The binder covered a patch of ribosome-binding factor A, from Candidatus Tectomicrobia, where the start of the first helix meets two loops: one carrying a proline, an aspartate, a phenylalanine and a histidine, the other an arginine and a tyrosine. The binder was a 112-residue nanobody, numbered here sequentially along its chain. All structures and binding effects were computed rather than measured, and they may be mistaken.

Target sequence: MTSYRPARVGELIQAELAQLLLKELKDPRLELTTISHVEVAPDFHHARVYISRMGSAEDQENALAGFQRATGFIRGRLGKRLKLRYVPKLEFVIDTGIAYGVRISSILNELVPQEQDDDPET

Starting nanobody, the first lead: EVQLVESGGGLVQAGGSLRLSCVASGITISDDILAWYRQPPGNERDWVATIADDETYYADSVKGRFTVSRDNAKNTLYLQMNSLEPEDTATYYCWDYDNNIWGQGTLVTVSS

This is the structural model for those sequences.
Amino acid sequence: MTSYRPARVGELIQAELAQLLLKELKDPRLELTTISHVEVAPDFHHARVYISRMGSAEDQENALAGFQRATGFIRGRLGKRLKLRYVPKLEFVIDTGIAYGVRISSILNELVPQEQDDDPET
Amino acid sequence: EVQLVESGGGLVQAGGSLRLSCVASGITISDDILAWYRQPPGNERDWVATIADDETYYADSVKGRFTVSRDNAKNTLYLQMNSLEPEDTATYYCWDYDNNIWGQGTLVTVSS
Repeated sequence: MTSYRPARVGELIQAELAQLLLKELKDPRLELTTISHVEVAPDFHHARVYISRMGSAEDQENALAGFQRATGFIRGRLGKRLKLRYVPKLEFVIDTGIAYGVRISSILNELVPQEQDDDPET
Repeated sequence: EVQLVESGGGLVQAGGSLRLSCVASGITISDDILAWYRQPPGNERDWVATIADDETYYADSVKGRFTVSRDNAKNTLYLQMNSLEPEDTATYYCWDYDNNIWGQGTLVTVSS
């Protein structure tokens, strides 16, 4: 039995978004960024995109702002390239480590915009 | 012509049960990712349940009380709702992710 439809959509989004970042997204704030991981929520309506950005906290904030500004363009290109009739809404976050991926999935499930970012301790 | 039509909503007392149906026409939904959403009065639409292949997923607020299923021979998606609470009052919608099509909704009202 095949059981990983959300993960499959996440993998497709990750691969295509990486291509868009290399070829089409020209915003300087996105320099030095990579797409680490994409998690599609079980509702298939939301996805969290984990990005890695080398640099300061300001560089990371600017990268997030750049992705947020481009989200409409990104979703349009993803729909066309992946032949998806609906592309999940994308939330961009900085990838702070492997352990946080599990934590972020539970936050998406609750849909709570939090100041959980007191301090990432690693 | 493609559409999804929900039915089975109505007024029920707290603790009661209802089964919602979503019948598809113009498409076959047997291999699609399908979901139930609900919109409480005056609020945003909330995810309820998803069925993908043989796997089912549920919002925490309905786990253990609601069951999503489908009958491919009838081209129909179901939501069995047990132990209903007033907070379950909403218009319930079905959604076909693969085709990005919504039904018109069926109203469920749970009285205390």

## Trial 1: D31→Y and N100→V

The binder's D31, in CDR1, had no steady contact with the target. Its N100, in CDR3, hydrogen-bonded to the backbone of target R85 and lay against R85 and Y86. Should both edits be adopted, the prediction went, the target would be held far more weakly. The variant had no reliable placement. Valine cannot make a side-chain hydrogen bond, but the pairing left the blame unassigned.

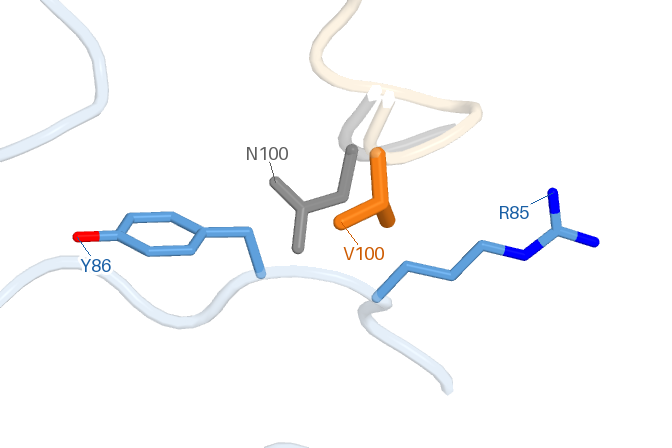
N100→V beside target R85 and Y86, with the old side chain gray, the new one orange and the target's residues blue. These views use one predicted model apiece and draw its polar contacts as dashes; only those that persist from model to model count as bonds in the text.

## Trial 2: D98→G

D98, in the binder's CDR3, only grazed target R85. With glycine present, the binder's hold was predicted to loosen greatly, and no dependable pose emerged. So faint a contact does not explain this; glycine may have made the loop too flexible.

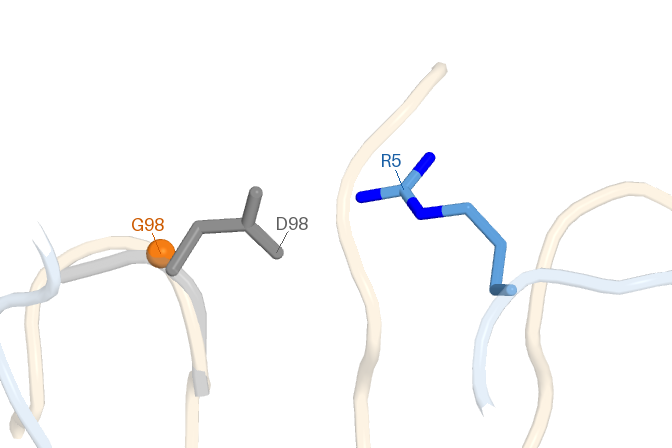
D98→G, shown with target R5.

## Trial 3: N99→Y

The binder's N99, also in CDR3, hydrogen-bonded to target R85. The model suggested that N99→Y left affinity higher than before. The tyrosine rested against R85, and the pose shifted so that binder Y57 reached target Y4. An aromatic face suits arginine's long, flat-ended side chain, and was probably worth more than an exposed hydrogen bond. This variant became the current lead.

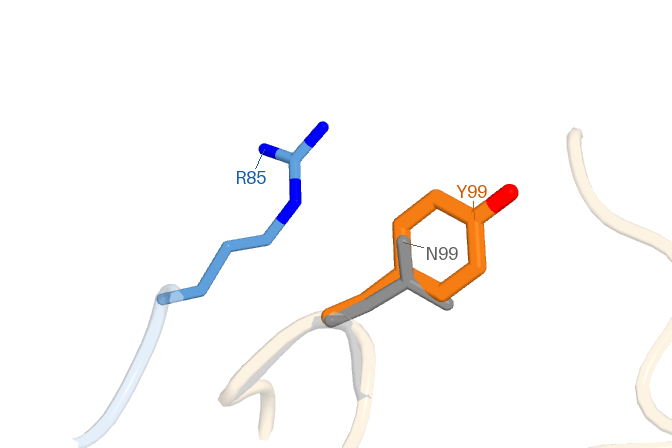
N99→Y beside target R85.

## Trial 4: Y57→A and Y97→F

Binder Y57, in CDR2, touched target Y4, P42 and Q116. Binder Y97, in CDR3, lay against F44 and Y86 and hydrogen-bonded to the Y86 backbone. After both edits, the nanobody likely bound about as before. In a shifted pose, A57 just brushed P42, while F97 kept its aromatic neighbours without the hydrogen bond. The contacts do not explain why these losses cost so little, and the current lead stayed.

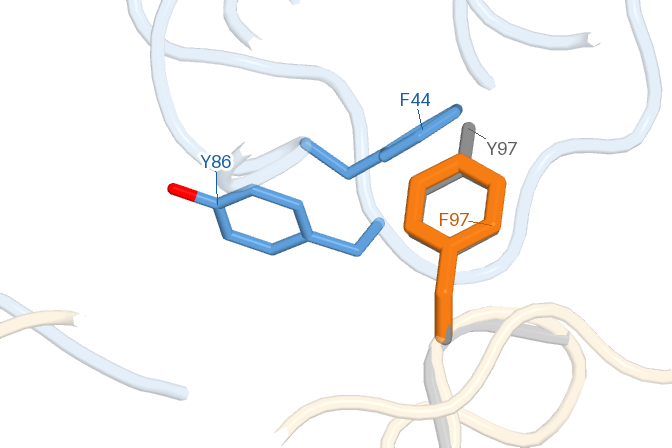
Y97→F beside target F44 and Y86.

## Trial 5: W95→Y

W95, at the base of the binder's CDR3, sat against target F44 and Y86. Should tyrosine replace it, the target was expected to be held much more weakly. The variant found no convincing position, perhaps because a single ring could not fill the space the indole had occupied.

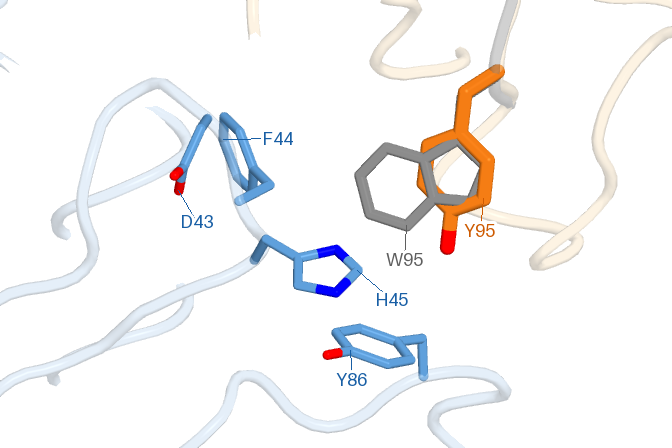
W95→Y among target D43, F44, H45 and Y86.

## Trial 6: T50→F and Y57→F

In the binder's CDR2, T50 hydrogen-bonded to the backbone of target P42 and touched F44, while Y57 met Y4, P42 and Q116. With both phenylalanines present, the modelled hold loosened sharply, and the pose became uncertain. Position 57 had accepted alanine in another pair, so I suspect T50→F, which put a bulky ring in place of a small hydrogen-bonding group. Neither edit was isolated.

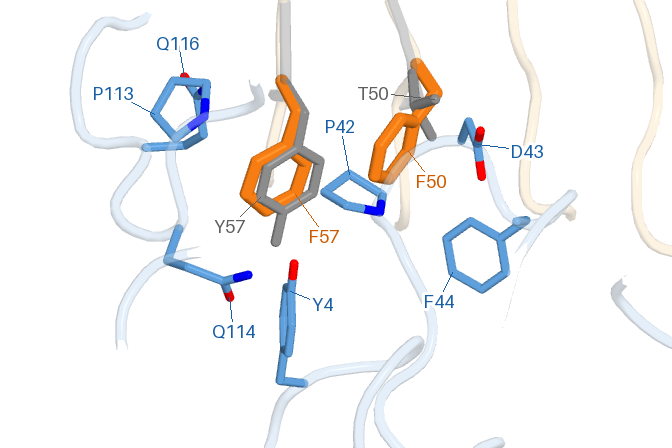
T50→F and Y57→F, with target residues including Y4, P42, F44 and Q116.

## Trial 7: N100→M

Here binder N100, with its bond to the target's R85 backbone and its contact with Y86, changed alone. The model suggested that methionine left affinity far lower than before. No trustworthy complex formed. Methionine offers nonpolar surface but lacks the amide, so the hydrogen bond probably mattered.

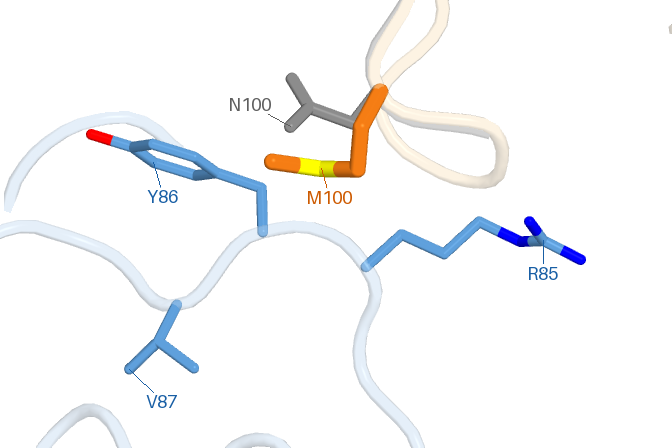
N100→M near target R85, Y86 and V87.

## Trial 8: N100→D

The same binder asparagine, lying against target R85 and Y86, became aspartate. After this edit, the nanobody likely bound much more loosely, and it could not be placed reliably. Aspartate has nearly the same shape, and its charge might seem to suit an arginine. It cannot donate a hydrogen bond, however, which suggested that N100 was a donor to the R85 backbone carbonyl.

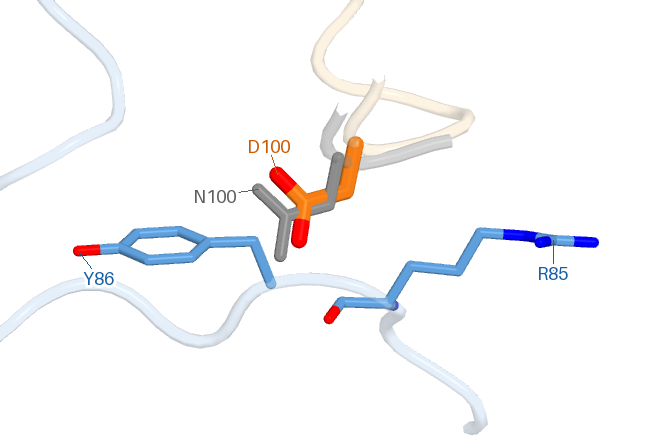
N100→D beside target R85 and Y86.

## Trial 9: I33→V and Y57→W

Binder I33, in CDR1, touched target R5 and F44, and binder Y57 touched Y4, P42 and Q116. Should the pair be adopted, the target was predicted to be held more tightly. The pose shifted, with V33 keeping the same partners and W57 lying against P6 and P42. Proline rings sit well on a broad aromatic face, though the gain could have come from either edit. Both entered the current lead.

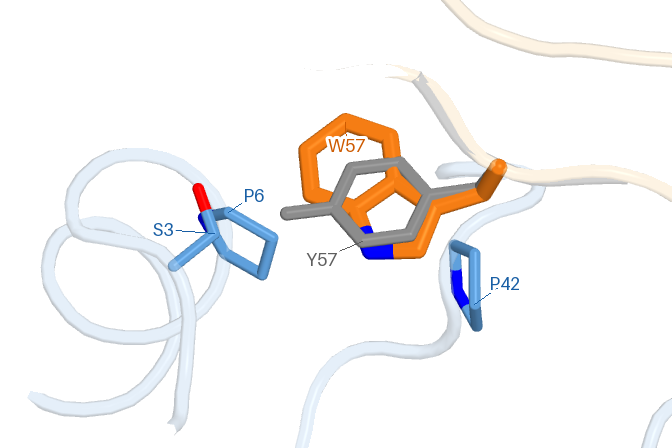
Y57→W near target S3, P6 and P42.

## Trial 10: N100→G

This edit removed the side chain with which binder N100 met target R85 and Y86. With glycine present, the computed hold loosened severely, leaving no well-defined pose. Glycine adds neither bulk nor charge, so the loss of the asparagine itself seemed the likeliest cause.

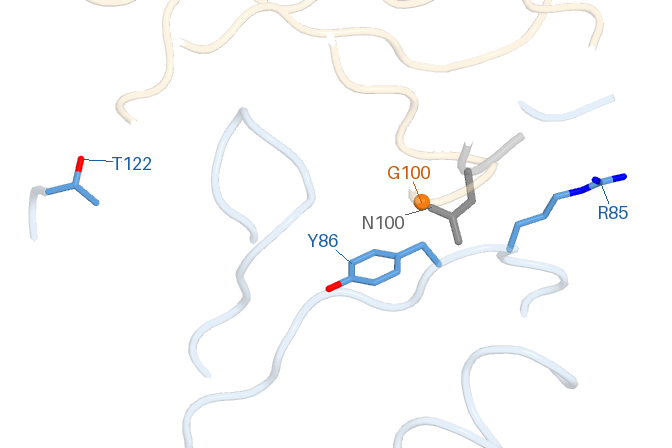
N100→G, shown with target R85, Y86 and T122.

## Trial 11: W57→E and N100→S

Binder W57 covered target P6 and P42, and N100 still bonded to the R85 backbone. The model suggested that these edits together left affinity far below the current lead's. The binder's placement was unreliable. Glutamate is a poor partner for prolines, but given the earlier trials, losing N100 could have been enough.

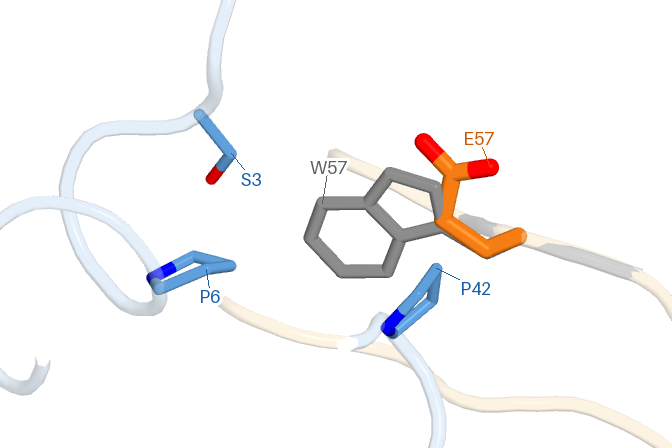
W57→E near target S3, P6 and P42.

## Trial 12: W95→L

In the current lead, binder W95 contacted target F44, H45 and Y86. After W95→L, the nanobody likely bound far more loosely, with no credible pose. Tyrosine had kept an aromatic ring and leucine kept hydrophobicity, yet neither served, so the site probably needed the indole's full breadth.

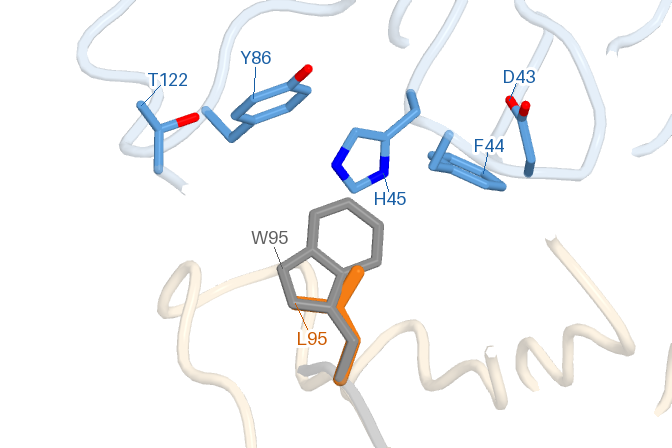
W95→L, with target residues including F44, H45 and Y86.

## Trial 13: N100→T

Threonine took the place of binder N100 against target R85 and Y86. Should it be adopted, the target was predicted to be held much more weakly. The complex was again poorly defined. A hydroxyl can donate a hydrogen bond, but on this short, branched side chain it probably could not reach as the amide had.

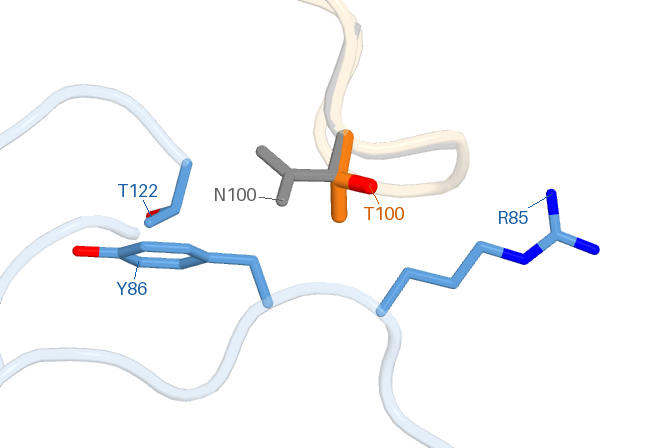
N100→T, shown with target R85, Y86 and T122.

## Trial 14: Y97→W

Binder Y97 lay against target F44 and Y86 and hydrogen-bonded to the Y86 backbone. With tryptophan present, the binder's hold was expected to tighten. W97 kept all of this and also reached target V9 and L84. The larger ring apparently filled more of a hydrophobic hollow between helix and loops, while its NH could stand in for the hydroxyl. This became the current lead.

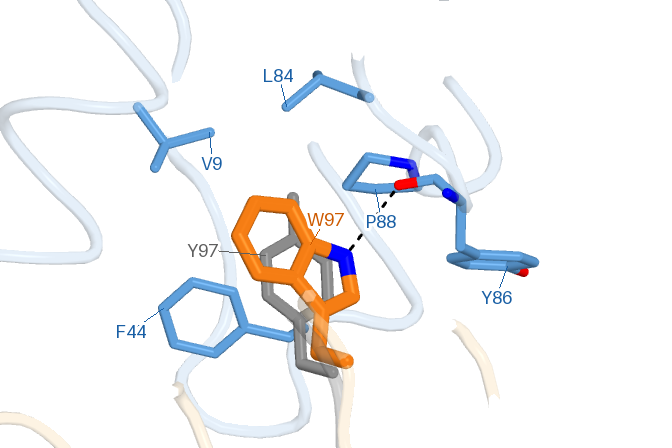
Y97→W among target V9, F44, L84, Y86 and P88.

## Trial 15: Y99→S

Binder Y99 rested against target R85. The model suggested that Y99→S left affinity lower than before. Serine scarcely reached R85, and the pose shifted. Binder D31, V33 and A52 lost target R5, while binder D54 gained a salt bridge to it, V33 met Y4 and Y37 met H45. These gains apparently fell short, consistent with R85 preferring a ring to a small polar group. The current lead stayed.

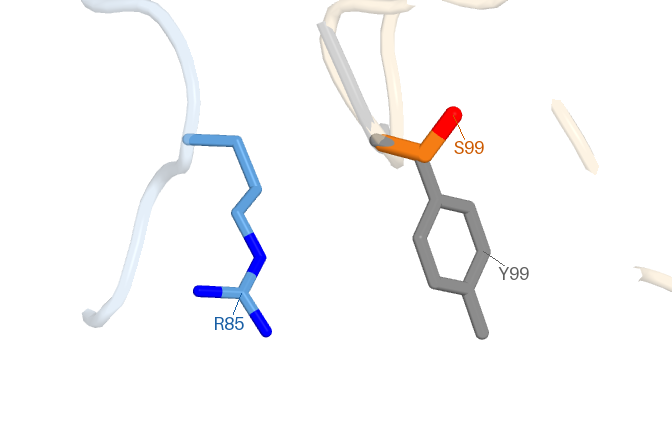
Y99→S beside target R85.

## Trial 16: W57→M and D98→Q

Binder W57 lay over target P6 and P42, and binder D98 now hydrogen-bonded to R85 through its own backbone. After both edits, the nanobody likely bound much more loosely. M57 still touched the prolines, but Q98 only skimmed Y4 and R85, and in the shifted pose binder D31, V33 and A52 all lost R5. With glycine also disfavored at 98, the aspartate may have helped shape CDR3, although the methionine could have contributed.

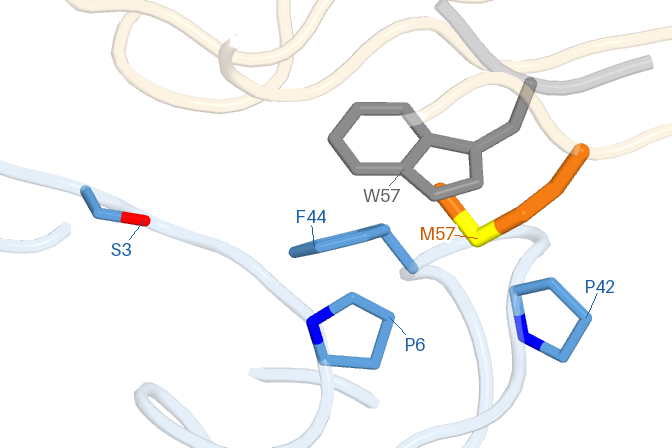
W57→M near target S3, P6, P42 and F44.

## Trial 17: W97→F

Binder W97 touched target V9, F44, L84 and Y86 and bonded to the Y86 backbone. Should phenylalanine replace it, the target was predicted to be held far more weakly. F97 lost V9 and the hydrogen bond; elsewhere binder D31 lost its backbone bond to R5, and Y37 gained contact with H45. Phenylalanine had been tolerated in place of tyrosine in trial 4, alongside Y57→A, so the drop probably reflected tryptophan's reach and fit as well as its hydrogen bond.

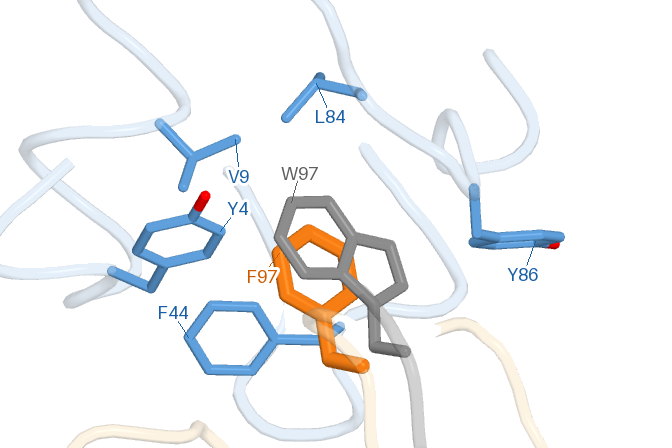
W97→F among target Y4, V9, F44, L84 and Y86.

## Trial 18: T50→V and A52→F

In the binder's CDR2, T50 bonded to the target's P42 backbone and touched F44, and A52 sat against R5. With both edits present, the predicted hold loosened greatly, and no pose was dependable. Valine mimics threonine's shape without its hydroxyl, and phenylalanine may have crowded R5. Either could have been responsible.

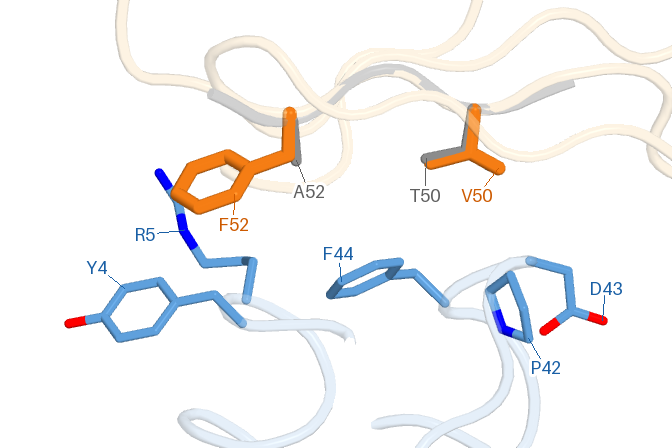
T50→V and A52→F near target Y4, R5, P42, D43 and F44.

## What the target wants

The best design was the lead from trial 14, carrying I33→V, Y57→W, Y97→W and N99→Y, and it was predicted to bind far better than the start.

Final nanobody: EVQLVESGGGLVQAGGSLRLSCVASGITISDDVLAWYRQPPGNERDWVATIADDETWYADSVKGRFTVSRDNAKNTLYLQMNSLEPEDTATYYCWDWDYNIWGQGTLVTVSS

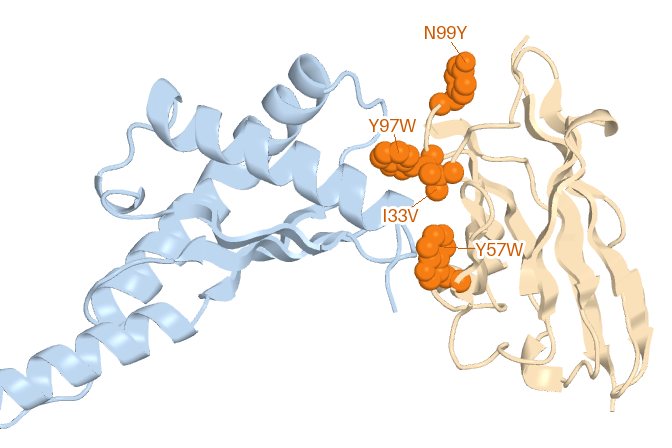
The final complex, with the target pale blue, the binder pale orange and the side chains that differ from the start as orange spheres.

The predictions favored a CDR3 with tryptophans at binder positions 95 and 97, covering target F44 and Y86, with W95 extending to H45 and W97 to V9 and L84. Around target R85, they favored an aromatic ring at binder 99, aspartate at 98 and asparagine at 100, where no replacement was tolerated.

On the other side, the favored design placed binder W57 over target P6 and P42, T50 at the P42 backbone, and the small V33 and A52 against R5, though these positions were only ever changed in pairs. Binder D53 formed a salt bridge to R5, and framework Y37 and W47 met the P42 to H45 loop, but these went untested. The predictions argued against shrinking either CDR3 tryptophan, putting glycine at 98 or serine at 99, disturbing the amide at 100 and, less certainly, giving up the hydroxyl at 50.